The target was ribulose-phosphate 3-epimerase from a Poribacteria bacterium.

Target sequence: MERKRRSLQIPNPKIAPSLLAADFSRFGDEVKRMVDAGADMLHFDVMDGEFVPNFAISPPLIAAVRQITEVPFDVHIMVTHPLRYINALAEAGADFITFHIESSDEPNEVISAIKAHGIKPGLAFSPKTPTTAVIPYLSDIDLVLLMSVEPGFGGQAFQPSTFEKITALHQIKTVGARSPRPLDISIDGGVTTEIAPHAIREGATILVAGTAIFRSQQPEAVIEKLRTGTA

Starting nanobody sequence, numbered sequentially along the chain: QVQLVESGGGLVQAGGSLRLSCAASGITESINNMAWYRQDPGKQRALVARIFKRGITRYDDSVKGRFTISRDNAKNTVHLQMNSLKPEDTAVYYCNAFDLLLFESYWGQGTQVTVSS

Here is the predicted structure of the unmutated complex.
């Protein structure tokens, strides 16, 4: 066994396994398996049954996982009223909290609440929401999440229109700043080793992948293949 | 009932150090972590550092490398060692605990830290 090189450098892009794809009857073991496989972040999907017609990972489950790993937590909340949950998610151990522009709370208030806990704010948008909706907030957030499928539903194929959105956000990130600004461009939905090279070329810095990683007997190899963009 | 009492605040010159202590009583298994927050006049409380019950820590970027949070589980005490203090660290510092089962925060009374230039 070789020591994982991820502790010697920060990879670019970062790979965030989506724990929604884990075997929930063995959740702790699944988390350790992803950490041991070299995951750069862990992705948690929080759903309230109102914003999307599903429930998923709760703050107590996030808190339990926080106790077993130092890996950064990429917490994605698909909830109508994100302000209600910021304190609980911060206390659970989130490192990023990403809320949807389509939610009902005023975005600057949500961003301010997240920052008050020393947590990095992120802003997500659904496939039918225009990229221009998030542009006013880019200087105030650390992560923009492009949903490449409709949120809340599995089994959907990656939407190729996502590539143009990555390019647009990458250009705004590089042209509009007087100095380098650390903004992660994340994609979630249908992410596979086949689409990763194109997404990376267009400027994605975080790849959220579920079944592609969890269903593999060699998740380390899949994570490395996603990270390097080689097909 | 969770009760938190801070001590160790005071006046210090820039570049100096202080150690804050938080004595906790009534801590239950549903308390997931303890933290230090600080509040500037006219602003909301902002996180300084957090420690989870199994020892993982998180820090606000403005204090990383200068501040260290630690705990003594036997005494239910959480400490904040503050080194290389700057005038911008001047604030009231609050000890915090959060109960995820009850969805409730508990706060101490606060201790003033003043850093003179």
């Amino acid at each position: 066994m070789e020591r994982k090189r991820r502790s010697l450098q920060i990879p670019n892009p970062k790979i965030a396994p989506s724990l929604l794809a884990a075997d929930f009857s063995r959740f702790g073991d699944e988390v350790k398996r992803m950490v041991d496989a070299g995951a750069d972040m862990l992705h948690f999907d929080v759903m309230d049954g109102e914003f999307v017609p599903n429930f998923a990972i709760s703050p107590p489950l996030i808190a339990a996982v926080r106790q077993i790993t130092e890996v950064p937590f990429d917490v994605h909340i698909m909830v109508t009223h994100p302000l209600r949950y910021i304190n609980a998610l911060a206390e659970a151990g989130a490192d990023f909290i990403t809320f949807h522009i389509e939610s009902s709370d005023e975005p600057n208030e949500v961003i301010s609440a997240i920052k008050a806990h020393g947590i990095k704010p992120g802003l997500a948008f659904s496939p039918k929401t225009p990229t221009t909706a998030v542009i006013p907030y880019l200087s105030d957030i650390d992560l923009v999440l492009l949903m490449s499928v409709e949120p809340g539903f599995g089994g959907q194929a990656f939407q190729p229109s996502t590539f143009e959105k990555i390019t647009a956000l990458h250009q705004i990130k590089t042209v509009g700043a007087r100095s380098p600004r650390p903004l992660d461009i994340s994609i979630d939905g249908g992410v596979t080793t086949e689409i990763a090279p194109h997404a990376i070329r267009e400027g994605a810095t975080i790849l959220v992948a579920g079944t592609a990683i969890f269903r593999s007997q060699q998740p380390e190899a899949v994570i490395e293949k996603l990270r390097t963009g080689t097909a | 009932q969770v009760q938190l009492v801070e001590s160790g605040g005071g006046l210090v010159q820039a570049g100096g150090s202080l150690r804050l202590s938080c004595a906790a009583s009534g801590i239950t298994e549903s308390i997931n972590n303890m933290a230090w927050y600080r509040q500037d006049p006219g602003k909301q409380r902002a996180l300084v550092a957090r420690i989870f019950k199994r020892g993982i820590t998180r820090y606000d970027d403005s204090v990383k490398g200068r501040f260290t949070i630690s705990r003594d589980n036997a005494k239910n005490t959480v400490h904040l060692q503050m080194n290389s203090l700057k005038p911008e660290d001047t604030a009231v510092y609050y000890c915090n605990a959060f109960d995820l089962l009850l969805f409730e925060s508990y706060w101490g009374q606060g201790t003033q830290v003043t850093v003179s230039s």

All binding outcomes were computed from predicted structures, and nothing was measured.

By the model's reckoning, the N32V+N33Y variant bound far more weakly than the starting design. In the binder's CDR1, N32 had hydrogen-bonded to target Q67 and the backbone of E91, and N33 to both the backbone and side chain of E91. The variant could not be reliably placed. Valine has no polar group, and tyrosine may have been too bulky.

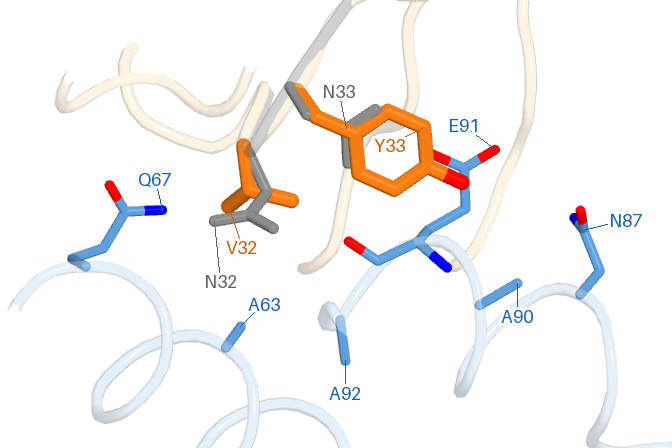
N32V+N33Y laid onto the earlier pose, with old side chains gray, new ones orange and target residues, including Q67 and E91, blue. Each close-up shows one of several predicted models, with close polar atoms joined by dashes; the text counts only contacts that most of the models share.

The predicted consequence of R50Q+F52W was greatly weakened binding. In CDR2, R50 had formed a salt bridge with target E91, while F52 lay against target R66, A92 and G93. No dependable binding mode emerged, possibly because glutamine lacks the charge or tryptophan needed more room.

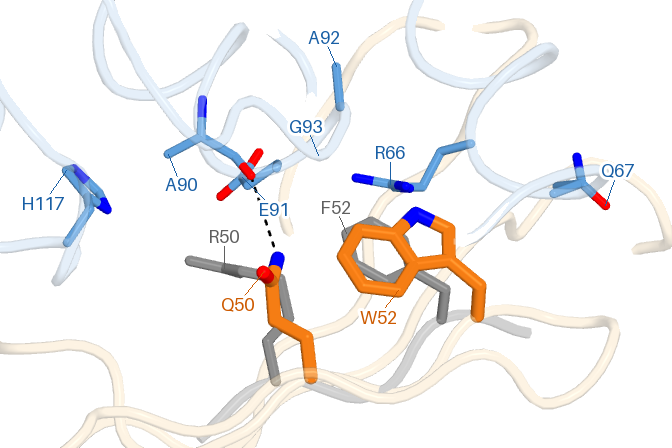
R50Q+F52W beside target R66, E91, A92 and G93.

The binder bearing I56N+T57H was expected to stick far worse than the starting design. CDR2 residue I56 had rested against target T69 and E70, whereas its neighbour T57 made no steady contact. Losing that nonpolar packing may have mattered, but the variant's placement was too uncertain to tell.

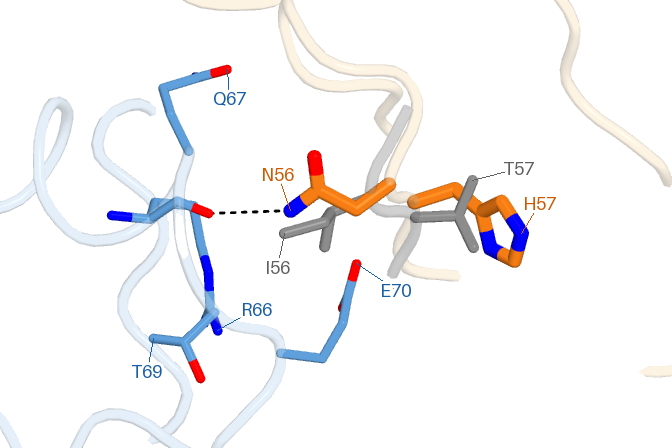
I56N+T57H near target T69 and E70.

Carrying R54A+L100I, the binder formed a stronger predicted interaction than the starting design and became the current lead. In CDR2, A54 kept both the backbone hydrogen bond and the packing with target Q67, suggesting that the long arginine was dispensable. In CDR3, L100 had met target A63, while I100 also reached P59 and P60. Isoleucine's branching may fit this nonpolar helical patch better, although neither replacement was tested alone.

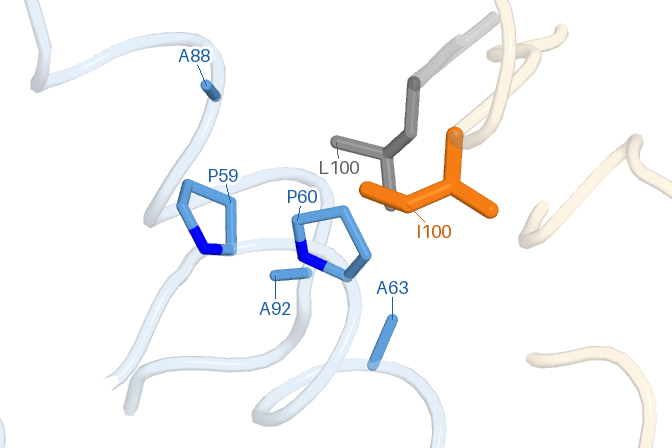
L100I beside target P59, P60 and A63.

The model judged the K53P+I56P variant a weaker binder than the current lead. Binder position 53 only grazed target Q67 before and after, and P56 kept the contact with target E70 while adding R66. Binder N32 also gained packing against target A63. However, binder Y37, L47 and R58 lost hydrogen bonds to target H117, A116 and E70, respectively. Two rigid prolines in CDR2 may have shifted how the nanobody sat.

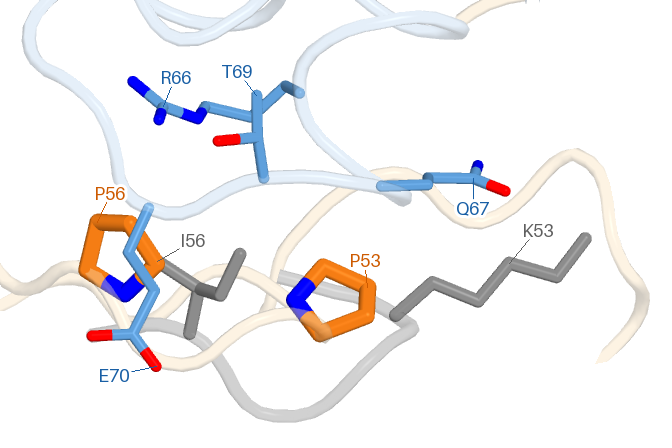
K53P+I56P near target R66, Q67 and E70.

A54Q+R58E resulted in much weaker computed binding than that of the current lead. Binder A54 had contacted target Q67, and R58, also in CDR2, had bonded to the target's E70 backbone and formed a salt bridge with D95. No trustworthy complex was obtained. Glutamate at binder position 58 would plausibly be repelled by those acidic residues, despite the nearby target R66.

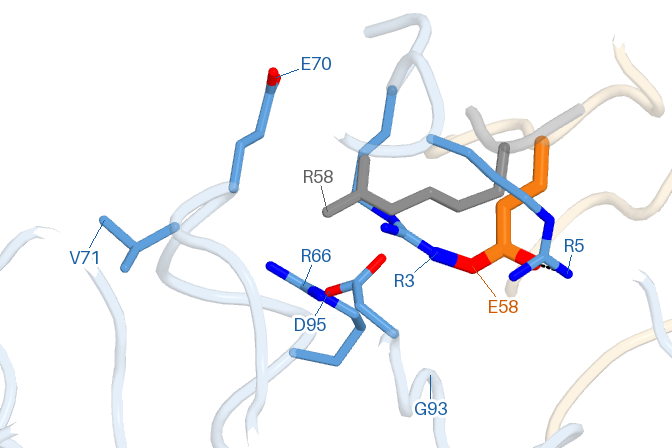
R58E among target R66, E70 and D95.

With F52L+N96W, the binder was predicted to hold the target far less well than the current lead. Leucine removed the flat ring that had covered target R66, A92 and G93, and tryptophan added bulk at the base of CDR3, where N96 had only brushed target E91. Either change could explain why no clear pose emerged.

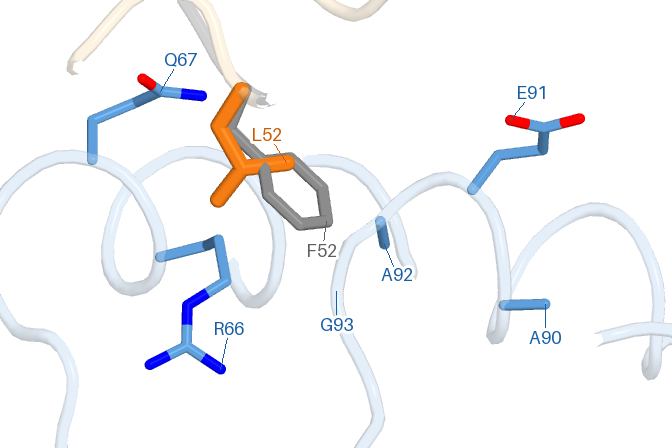
F52L laid onto the earlier pose, near target R66, A92 and G93.

Carrying N32D+A54R, the binder formed a far weaker modelled interaction than the current lead, with no reliable placement. A54R merely restored the starting residue next to target Q67. Suspicion therefore fell more on N32D, which put a negative charge where a neutral amide had bonded to target Q67 and the backbone of the acidic E91.

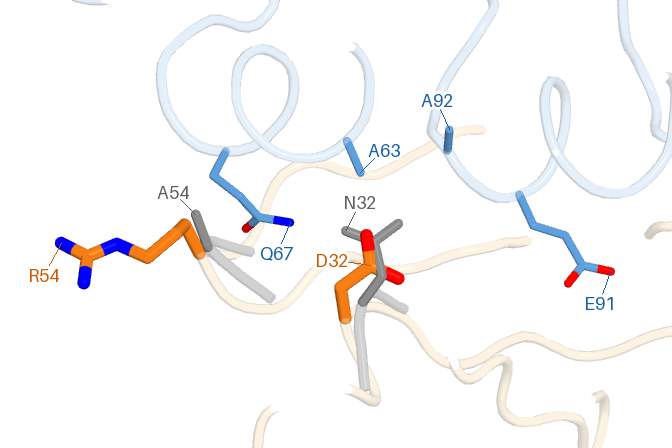
N32D+A54R beside target Q67 and E91.

By the model's estimate, the N32V+K53A variant was a stronger binder than the current lead, which it replaced. Binder V32 gave up asparagine's hydrogen bonds and only skimmed target A63, Q67 and E91, while A53, like the lysine, hardly met target Q67. The gains lay elsewhere: binder Y37 bonded to target E91, binder R50 bonded to the target's H117 backbone, and binder F98 settled against target A88. These may have outweighed a lost salt bridge between binder D61 and target K120. In hindsight, N33Y looked the likelier problem in N32V+N33Y.

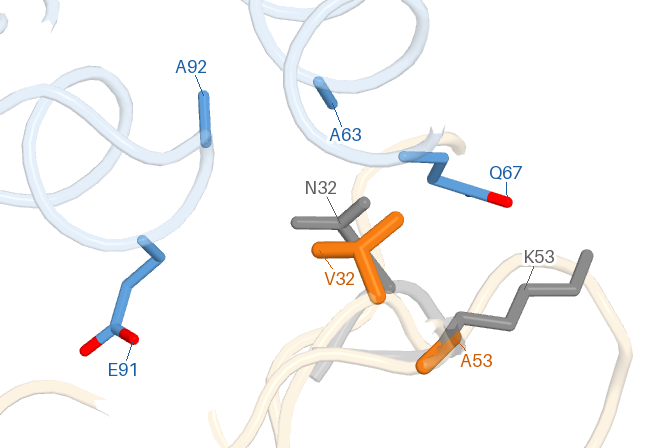
N32V+K53A near target A63, Q67 and E91.

The computed effect of F52N+S105G was a large loss of binding relative to the current lead. Binder F52 had packed against target R66 and G93, whereas S105 in CDR3 had made only marginal contact with target N87. The pose was unresolved, but the result again fitted a need for phenylalanine at position 52.

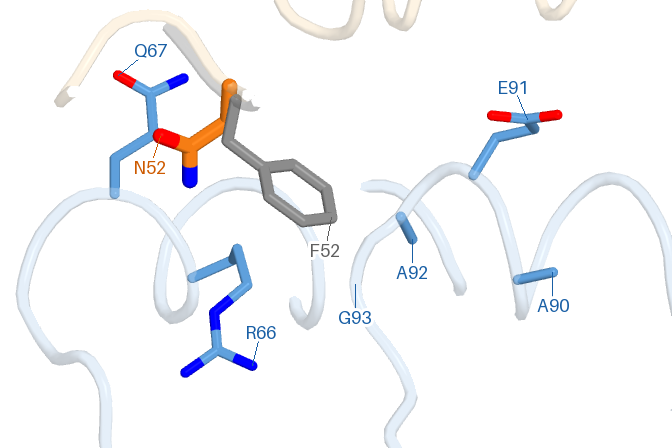
F52N laid onto the earlier pose, beside target R66 and G93.

The binder bearing R58D+F103Y was predicted to adhere far worse than the current lead. Binder D58 lost arginine's links to target E70 and D95 and only grazed target R5. In CDR3, Y103 kept phenylalanine's contact with target A88 but not with P59 or P60. Although CDR2 gained contacts, framework residues Y37, Q44 and L47 lost hydrogen bonds to target H117, S112 and A116. Charge reversal at position 58 may have displaced the binder.

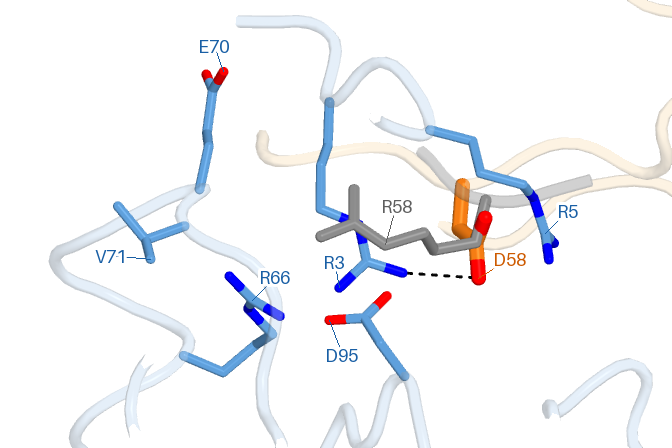
R58D among target R5, E70 and D95.

With N33M+I100W, the modelled interaction was far weaker than that of the current lead. Binder M33 lay against target E91 without asparagine's hydrogen bonds, and W100 kept target P60 but lost P59 and A63. Target E91 gained a hydrogen bond from binder S105 but lost its bond to Y37 and its salt bridge with R50. The larger side chains may have crowded their sites.

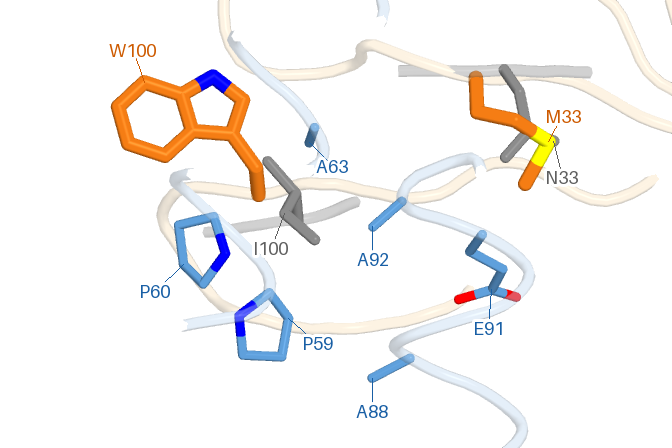
N33M+I100W near target P59, P60, A63 and E91.

The model rated the N33S+F103T variant a stronger binder, and it became the current lead. The smaller binder S33 preserved the hydrogen bonds to the backbone and side chain of target E91. Binder T103 gave up packing against target P59 and P60 and scarcely reached A88. Meanwhile, binder R50 gained packing against target A90 and E91, and binder Y37 traded its hydrogen bond to target H117 for packing. Smaller side chains may have allowed a closer fit, although the contacts did not clearly explain the gain.

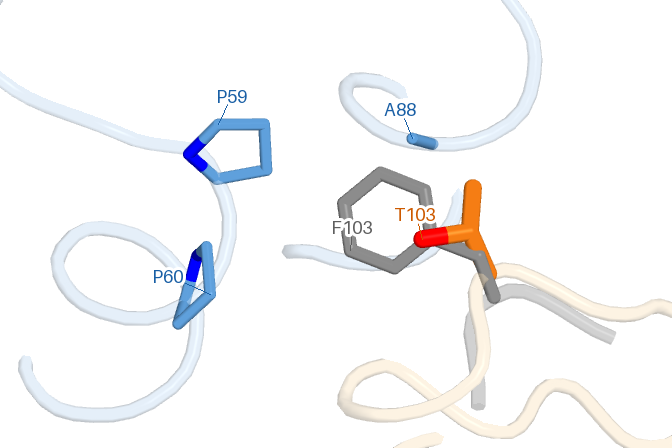
F103T beside target P59, P60 and A88.

The expected consequence of R50D+I56H was far weaker binding than that of the current lead. Binder R50 had packed against target A90, paired with E91 and bonded to the H117 backbone, while binder I56 had rested on target E70. No convincing pose remained, plausibly because aspartate set a negative charge against target E91.

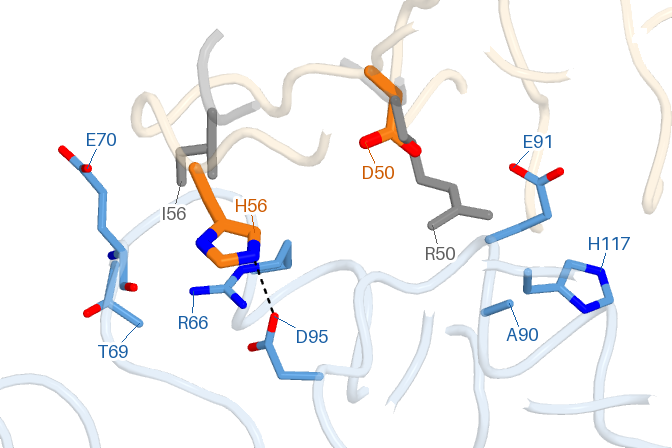
R50D+I56H near target E70, A90, E91 and H117.

Bearing F52K+R58Y, the binder was computed to attach far less well than the current lead and had no well-defined pose. Lysine put a positive charge where the binder's ring had met target R66, and tyrosine could not reproduce arginine's salt bridge with target D95. Both may have contributed.

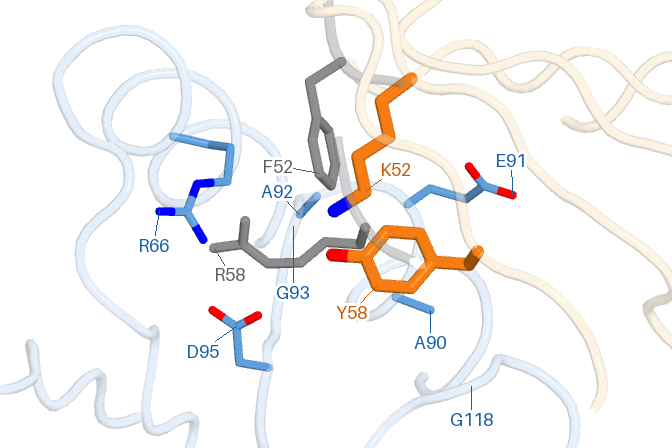
F52K+R58Y among target R66, G93 and D95.

Carrying I56K+S105Y, the binder made a far weaker predicted interaction than the current lead. Binder K56 exchanged packing on target E70 for a salt bridge with D95, but lay against the like-charged target R66. Binder Y105 replaced serine's hydrogen bond to target N87 with packing on N87 and E91 and a bond to E91. Despite further new contacts, binder S33 lost its bond to the target's E91 backbone, and binder Y37 lost its bond to E91 and its packing on H117. The additions apparently did not make up for what they disturbed.

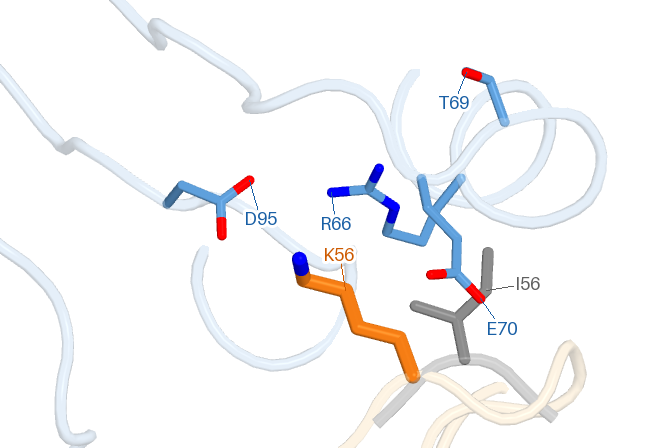
I56K near target R66, E70 and D95.

The best design overall carried N32V+N33S+K53A+R54A+L100I+F103T. It was predicted to bind far better than the starting design, with a confidently modelled interface in which binder V32 packed against target A63.

Final sequence: QVQLVESGGGLVQAGGSLRLSCAASGITESIVSMAWYRQDPGKQRALVARIFAAGITRYDDSVKGRFTISRDNAKNTVHLQMNSLKPEDTAVYYCNAFDILLTESYWGQGTQVTVSS

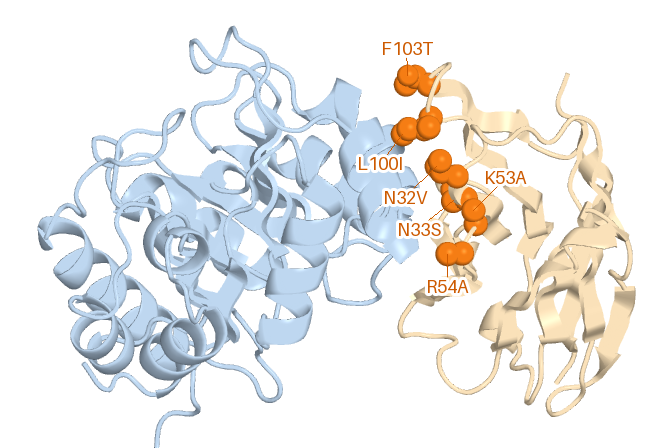
The whole final complex, with the target pale blue, the binder pale orange and side chains that differ from the start as orange spheres.

Taken together, the predictions favoured a binder that surrounded target E91 with arginine at position 50, a small hydrogen-bonding residue at 33, tyrosine at 37 and phenylalanine at 98. In CDR2, they favoured phenylalanine at 52 against target R66 and G93, isoleucine at 56 against target E70, and arginine at 58 paired with target D95. Compact branched side chains at binder positions 32 and 100 suited the target patch formed by P59, P60 and A63, and small residues sufficed at binder positions 53, 54 and 103. Framework residues Q44 and L47 held the target around S112 and A116.

The predictions disfavoured variants with acidic residues at binder positions 32, 50 or 58, bulky ones at 33 or 100, prolines in CDR2, or any tested replacement of F52 or I56. Because replacements always came in pairs, these single-position preferences remain inferences.